A nanobody against the copper resistance protein CopZ: a worked example in interface design

The target is the copper resistance protein CopZ from Longimonas; the sequence shown may be one domain of it. The binder is a nanobody, a single antibody domain whose loops, called CDRs, do most of the contacting. Its residues are numbered sequentially along the chain shown, not by an antibody scheme. The structures and the outcomes below are all computed; no laboratory measurement of affinity supports them.

Target sequence: MATQPLTLLIDGMNCNHCVQAVTDALADLDGVDVGTVSIGEAQIHFDADDAAYDALFSAIDDAGFDLVSVEAR

Starting binder sequence: QVQLVESGGGLVQAGGSLRLSCAASGLIFSLHAMGWFRQAPGKEREFVAAINSDGSTNYADSVKGRFTISRDNSKNTQYLQMNSLKPEDTAVYYCAAGSLRRLLSPSDALYWGQGTQVTVSS

Predicted complex (target, then binder):
């Protein structure tokens, strides 16, 4: 099972609890292993067999932020 | 590191055709809007064409009907087929990658290529 490290660039994170909100939203997703989350950015490991990219979009959007880029290694 | 690398530029006679390619790395390519901008000497960088993640396209009025943008997500590559070229198409053409939204102006671009020269002689 191959996981891929991704960096999510996220707009709208301007509050004290934004990091935790993003962490919680991403942690609920199957196939996503949350690493470091900071203002404007979340590092994750993503298993394309178990997870969908649309789920990342939906989770960040539902938390009240904007997913603007998905960088890959 | 995100990289966009253009190829396919060159010199062509008016009425001719060129096909530009842009290979991307460091992105989940399929999620990003991709596009082309151009800059002629002494002018501002201007929008040429964009293709969104869902395949929908936008073109500058000056190129509609002559240029066709496409993408091949399996190759992380976008293409610009340029037909019926005119001397006014002479410019440096830049590959751009936008957000997961649309790419319609230079301020929408998150990543840029180094540019490839297209020269159309009469």
């Amino acid at each position: 099972m191959a996981t891929q490290p991704l960096t999510l660039l996220i707009d709208g994170m301007n509050c004290n609890h934004c990091v935790q909100a993003v962490t919680d939203a991403l942690a609920d997703l199957d196939g996503v292993d949350v690493g470091t989350v900071s203002i404007g950015e979340a590092q994750i490991h993503f298993d394309a067999d178990d997870a969908a990219y649309d789920a990342l979009f939906s989770a960040i959007d539902d938390a009240g932020f904007d997913l603007v880029s998905v960088e890959a290694r | 590191q995100v990289q966009l690398v253009e190829s396919g530029g060159g010199l062509v006679q008016a009425g001719g055709s060129l096909r530009l390619s842009c290979a991307a790395s460091g992105l989940i390519f399929s999620l990003h809007a991709m596009g082309w901008f151009r800059q002629a000497p002494g002018k501002e960088r201007e929008f040429v064409a964009a293709i969104n993640s869902d395949g929908s396209t936008n073109y500058a009025d000056s190129v509609k009907g002559r240029f066709t943008i496409s993408r091949d997500n399996s190759k992380n590559t976008q293409y610009l087929q340029m037909n019926s070229l005119k001397p006014e198409d002479t410019a440096v053409y830049y590959c751009a990658a936008g957000s997961l939204r649309r790419l319609l102006s230079p301020s929408d671009a998150l990543y840029w290529g180094q540019g490839t020269q297209v020269t159309v002689s009469s």

The starting design is modelled against one strand of the target, residues Asp66 to Ala72, and a neighbouring helix that offers Tyr53, Asp54 and Phe57. The binder's CDR1 covers the far end of the strand. There Gly26 and Ile28 form backbone-to-backbone hydrogen bonds with the target's Ala72 and Val70. Ile28 also sits among Leu6, Tyr53, Val70 and Ala72, while Leu31 lies against Tyr53 and Val70. The side chain of His32 hydrogen-bonds to Ser69 and to the backbone of Val70, and rests against both residues. CDR3 covers the near end: Ser99 touches Val68, Leu100 touches Leu67 and Ser69 and shares a backbone hydrogen bond with Val68, and Arg101 forms a salt bridge with Asp66. Tyr111 hydrogen-bonds to Ser69 and Glu71 and lies against Glu71, which Val2, from the framework, also touches.

Each candidate below is built on the running best and compared with it.

1. The first candidate carries Gly26→Glu + Leu100→Arg. For this binder, the pair is predicted to help binding, and it becomes the running best. Position 26 keeps its backbone hydrogen bond to the target's Ala72. At position 100, leucine's contacts with Leu67, Ser69 and the backbone of Val68 give way to a salt bridge with Asp54 and contact with Phe57. Leu31 now reaches Phe57 and Tyr111 touches Ser69, but Arg101 loses its salt bridge with Asp66. A likely reason for the gain is the new pairing of opposite charges at Asp54, though the two replacements are not separated.

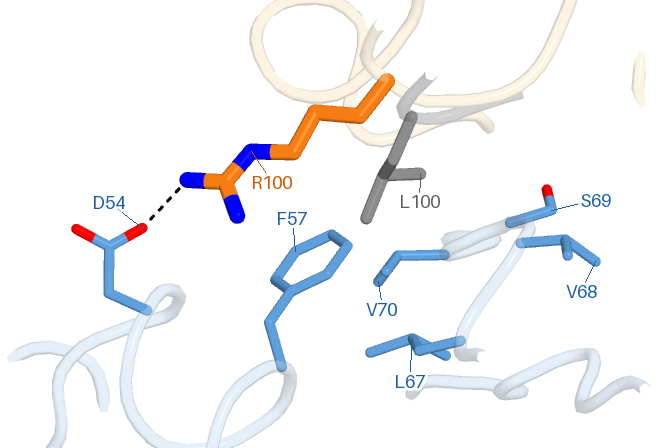
Leu100→Arg near the target's Asp54 and Phe57, with the old side chain in gray, the new one in orange and the target's residues in blue. Dashes in these pictures mark polar contacts in a single prediction; the text follows the consensus of the predictions, so the two can differ.

2. The next candidate carries His32→Gln, in CDR1. This replacement seems to hurt binding badly, by prediction, and the running best stands. Histidine hydrogen-bonds to the target's Ser69 and to the backbone of Val70, and rests against both. Glutamine keeps the hydrogen bond and the contact at Ser69 but loses everything at Val70; a new touch between Leu110 and Val68 does not compensate. The loss of the hold on Val70 probably matters most.

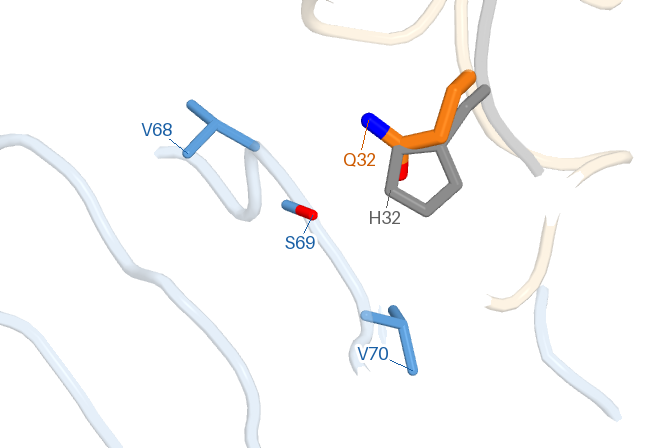
His32→Gln beside the target's Val68, Ser69 and Val70.

3. The third candidate carries Gly98→Pro, at the start of CDR3. With it, the binder is predicted to bind far worse than the running best, which is kept. Gly98 has no steady contact with the target, so no lost contact explains the fall. The model also finds no trustworthy placement for the changed binder. Proline restricts the backbone where glycine leaves it free, so a disturbed loop is a reasonable inference.

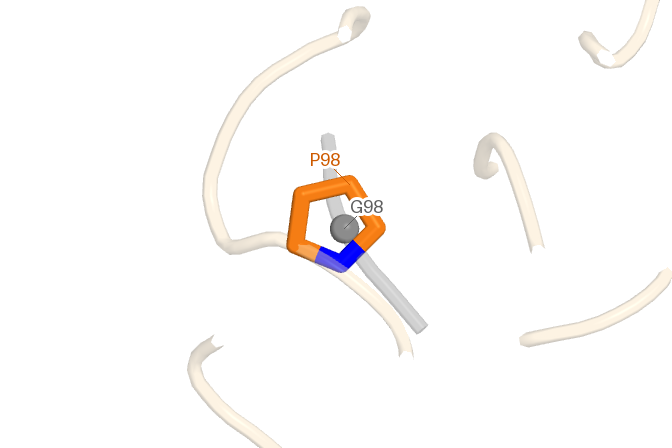
Gly98→Pro laid onto the earlier design's pose, where no target residue is close enough to be drawn.

4. This candidate carries Leu27→Tyr, in CDR1. For this binder, the replacement is predicted to hinder binding severely, and it is not carried forward. Leu27 only grazes the target's Ser69, Val70, Glu71 and Ala72. With tyrosine there, no reliable arrangement of the two proteins emerges, so its contacts cannot be read. Tyrosine is larger and more polar than leucine, and may not suit this closely bordered spot.

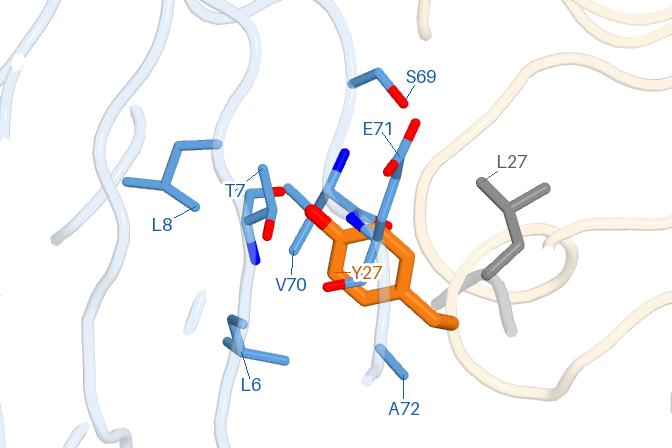
Leu27→Tyr laid onto the earlier design's pose, near the target's Ser69, Val70, Glu71 and Ala72.

5. The fifth candidate carries His32→Gln + Arg100→Ala. Together they seem to hurt binding a great deal, according to the prediction, and the running best is unchanged. In that design His32 holds the target's Ser69 and Val70, while Arg100 pairs with Asp54 and touches Phe57. The model is unsure how the double variant docks. Alanine has no charge with which to pair with Asp54, but His32→Gln alone was already predicted to be very damaging, so the share due to alanine stays unknown.

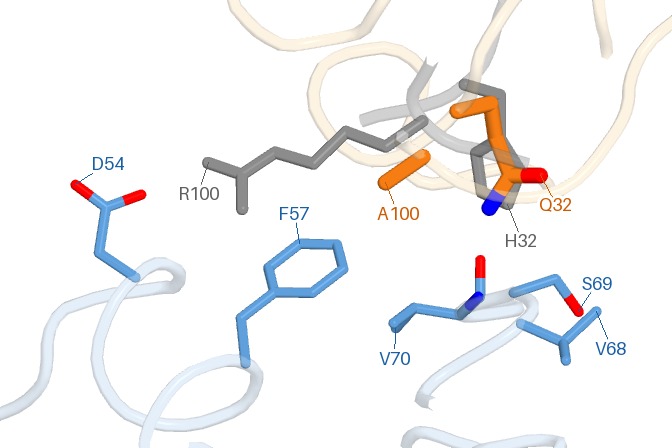
His32→Gln + Arg100→Ala near the target's Asp54, Phe57, Val68, Ser69 and Val70.

6. Here the candidate carries His32→Gln + Ser99→Gly. The binder with both is predicted to bind far worse than the running best, which remains in place. Ser99, in CDR3, touches the target's Val68, and glycine has no side chain to do the same. Once more the predicted placement is too uncertain to interpret. The glutamine is enough to account for a large loss, so this result says little about Ser99.

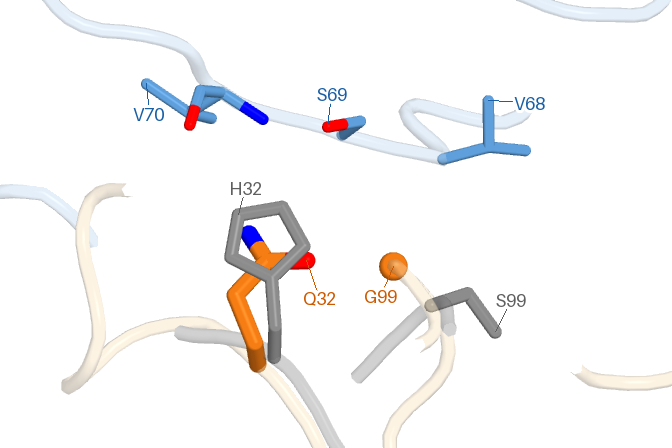
His32→Gln + Ser99→Gly near the target's Val68, Ser69 and Val70.

7. The seventh candidate carries Leu31→Arg + Tyr111→Arg. For this binder, the pair is predicted to hinder binding strongly, and neither change is kept. Leu31 lies against the target's Tyr53, Phe57 and Val70, a largely nonpolar group. Tyr111 hydrogen-bonds to Ser69 and Glu71 and rests against both. No dependable pose is found for the variant. A charged side chain is a poor match for the surroundings of position 31, which may contribute, but the two replacements cannot be told apart here.

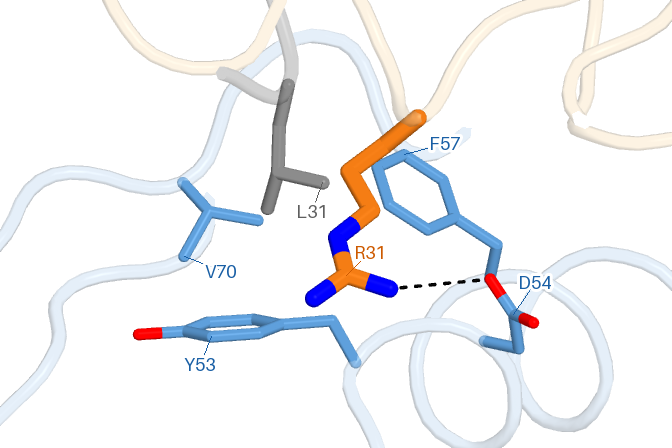
Leu31→Arg near the target's Tyr53, Asp54, Phe57 and Val70.

8. The next candidate carries Leu27→Gly + Ile28→Pro. These replacements seem to hurt binding heavily, as predicted, and the running best holds. Ile28 fills a nonpolar site formed by the target's Leu6, Tyr53, Val70 and Ala72, and its backbone hydrogen-bonds to that of Val70; Leu27 makes only light contact. The modelled pose is not reliable. Proline has no backbone N–H to offer and is stiffer than isoleucine, which may disrupt this stretch, though glycine at 27 could share the blame.

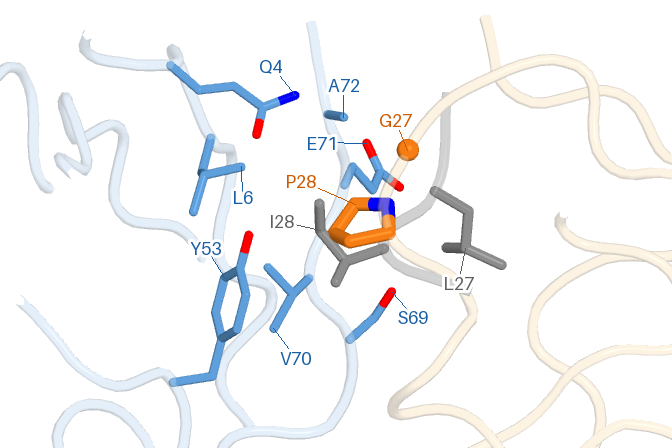
Leu27→Gly + Ile28→Pro laid onto the earlier design's pose, near the target's Leu6, Tyr53, Val70 and Ala72.

9. The ninth candidate carries Arg100→Trp. With tryptophan in place, the binder is predicted to bind far worse than the running best, so arginine stays. The salt bridge with the target's Asp54 disappears. Tryptophan still rests against Phe57 and adds contact with Leu67 and Val68. More nonpolar contact evidently does not make up the difference in the prediction, and the lost charge pairing is the likeliest reason.

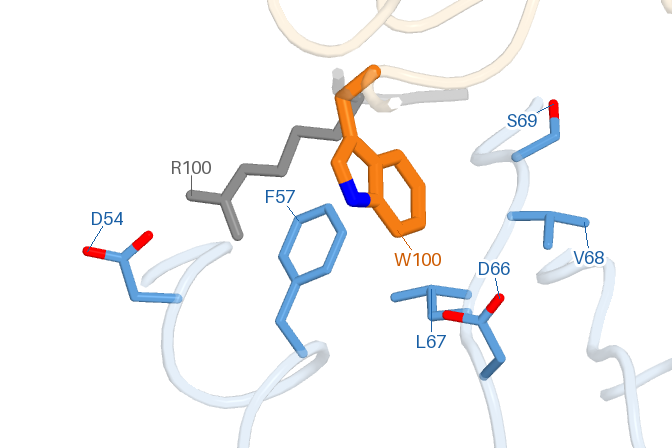
Arg100→Trp near the target's Asp54, Phe57, Leu67 and Val68.

10. This candidate carries Leu31→Val. For this binder, the replacement is predicted to help binding, and valine is carried forward. It touches the same target residues as leucine did: Tyr53, Phe57 and Val70. Nearby, His32 loses its hydrogen bond to Ser69 and its contact with the Val70 side, but keeps its hydrogen bond to the Val70 backbone and its contact with Ser69. The listed contacts do not explain the gain; they show only that a smaller nonpolar side chain still serves here.

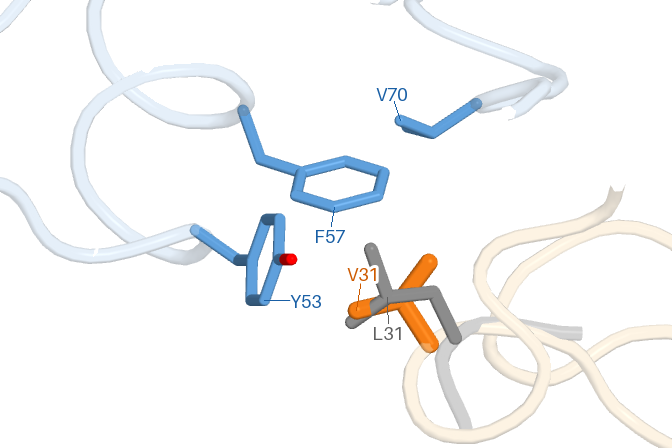
Leu31→Val against the target's Tyr53, Phe57 and Val70.

11. The eleventh candidate carries Leu27→Tyr + Leu110→Ile. Together they seem to hurt binding severely, in the prediction, and the running best is retained. Leu27 grazes the target's Ser69 to Ala72, and Leu110, in CDR3, grazes Val68 and Ser69. The model gives no pose firm enough to show new contacts. Leu27→Tyr had already been predicted to be very harmful alone, so the effect of isoleucine at 110 cannot be judged.

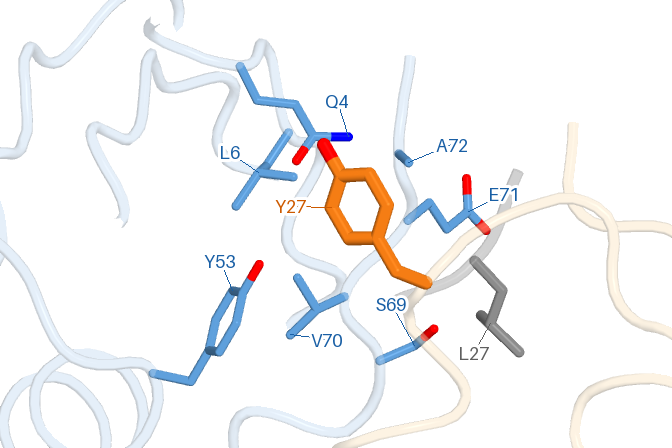
Leu27→Tyr laid onto the earlier design's pose, near the target's Leu6, Ser69, Val70, Glu71 and Ala72.

12. Next comes Ser30→His + Arg102→Gly. Carrying both, the binder is predicted to bind better than the running best and takes its place. Ser30 had no steady contact with the target, whereas His30 rests against Tyr53. Position 102 touches nothing steadily before or after. Arg101 regains its salt bridge with Asp66. The aromatic contact at Tyr53 and the restored charge pair both fit the gain, but the credit cannot be divided between the replacements.

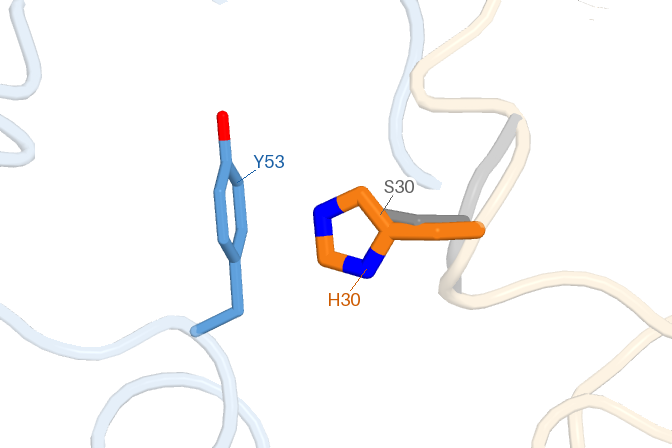
Ser30→His beside the target's Tyr53.

13. The thirteenth candidate carries Leu27→Val + Tyr111→Phe. For this binder, the pair is predicted to hinder binding strongly, and both original residues stay. Tyr111 hydrogen-bonds to the target's Ser69 and Glu71 and lies against both; Leu27 touches the strand lightly. The variant's placement is not predicted with confidence. Phenylalanine keeps the ring but lacks the hydroxyl group, so it cannot hydrogen-bond through its side chain. That may matter, although valine at 27 is not ruled out as a cause.

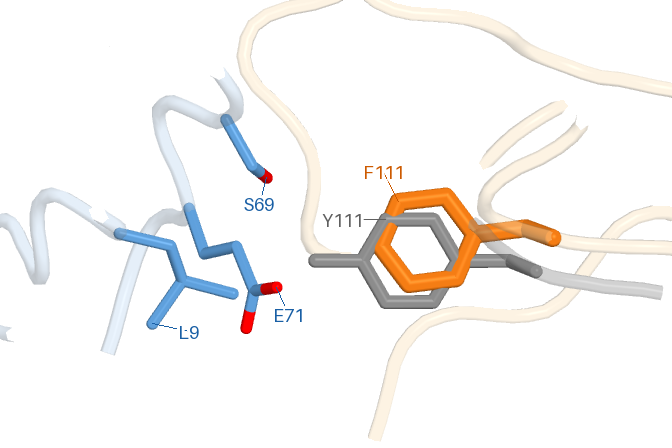
Tyr111→Phe near the target's Leu9, Ser69 and Glu71.

14. This candidate carries Tyr111→Arg alone. The replacement seems to hurt binding badly, by prediction, and tyrosine is kept. Arginine forms a salt bridge with the target's Glu71, but tyrosine's hydrogen bonds to Ser69 and Glu71, and its contact with both, are gone. The new charge pair apparently does not repay the loss of tyrosine's combined polar and aromatic contact.

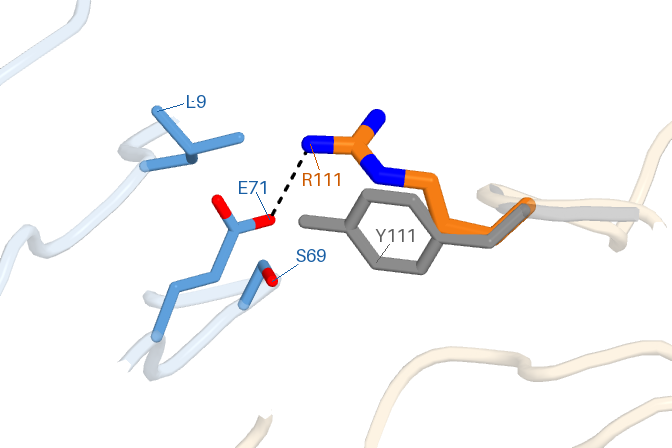
Tyr111→Arg near the target's Leu9, Ser69 and Glu71.

15. The fifteenth candidate carries Leu104→Arg + Ser105→Ala, in CDR3. With these, the binder is predicted to bind about as well as the running best, which is left as it was. Neither position has a steady contact with the target before or after the change. Distance from the interface is the simplest explanation for the lack of effect.

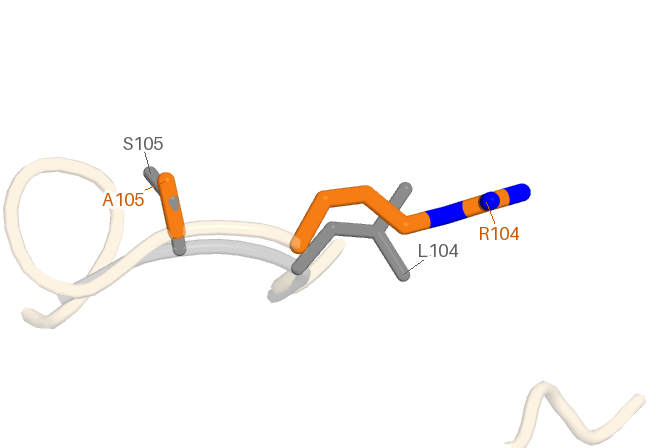
Leu104→Arg + Ser105→Ala, with no target residue close enough to be drawn.

16. The candidate here carries Glu26→Phe + Ser99→Val. For this binder, the pair is predicted to hinder binding greatly, and it is rejected. Phe26 keeps the backbone hydrogen bond to the target's Ala72, and Val99 still touches Val68. What disappears lies elsewhere: the salt bridge between Arg101 and Asp66, and Tyr111's contact with Ser69. These losses may contribute, but the first candidate also lost that salt bridge and still improved, so the contacts do not fully explain the fall.

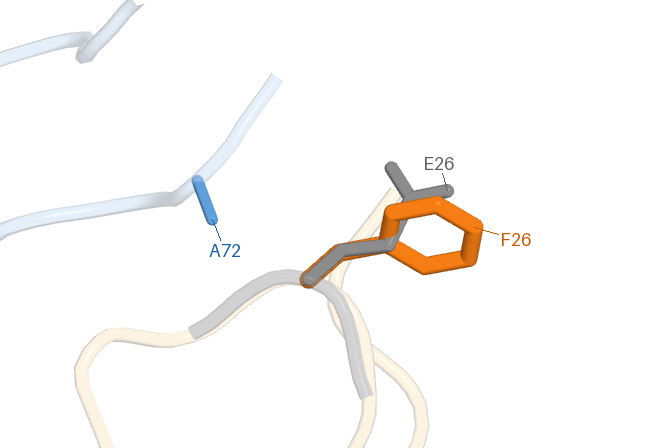
Glu26→Phe beside the target's Ala72.

The overall best is therefore the design from candidate 12, which combines Gly26→Glu, Ser30→His, Leu31→Val, Leu100→Arg and Arg102→Gly. It is predicted to bind far better than the starting design, and its modelled interface is a confident one.

Final binder sequence: QVQLVESGGGLVQAGGSLRLSCAASELIFHVHAMGWFRQAPGKEREFVAAINSDGSTNYADSVKGRFTISRDNSKNTQYLQMNSLKPEDTAVYYCAAGSRRGLLSPSDALYWGQGTQVTVSS

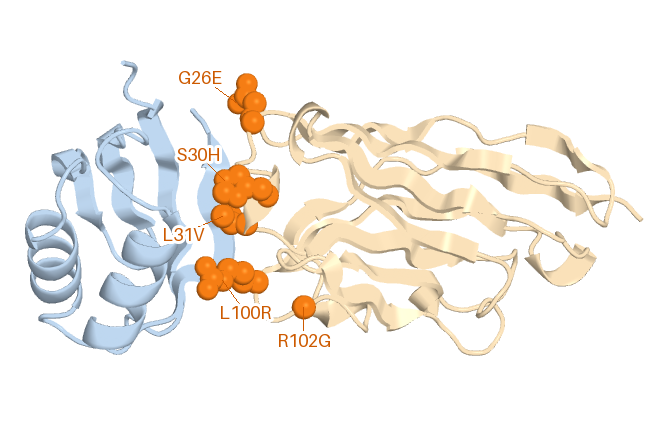
The whole final complex, with the target in pale blue, the binder in pale orange and the side chains that differ from the start as orange spheres.

What this target wants from a binder, as far as the predictions show, is a close match to its strand from Asp66 to Ala72 and to the helix beside it. At position 32 they favor histidine, whose bond to the Val70 backbone persists in the final design; glutamine loses it. At position 100 they favor arginine, positively charged to meet Asp54, over tryptophan, and probably over leucine. Arg101 can pair with Asp66 in the same way, a useful but not indispensable contact. At position 111 they favor tyrosine over arginine, and the result with phenylalanine hints that the hydroxyl group counts.

Facing Tyr53, Phe57 and Val70, position 31 suits a compact nonpolar side chain such as valine. Ile28 fills the neighbouring nonpolar site, and histidine at 30 may add aromatic contact with Tyr53. Position 26 keeps its backbone bond with glycine, glutamate or phenylalanine, so the side chain's own role there remains unclear.

The predictions advise against tyrosine at 27 and proline at 98, even though neither original residue makes strong contact. They also counsel caution with proline at 28 and arginine at 31, which were seen only in combination. Positions 104 and 105 appear tolerant, at least to the pair of changes tried, and offer little leverage on binding.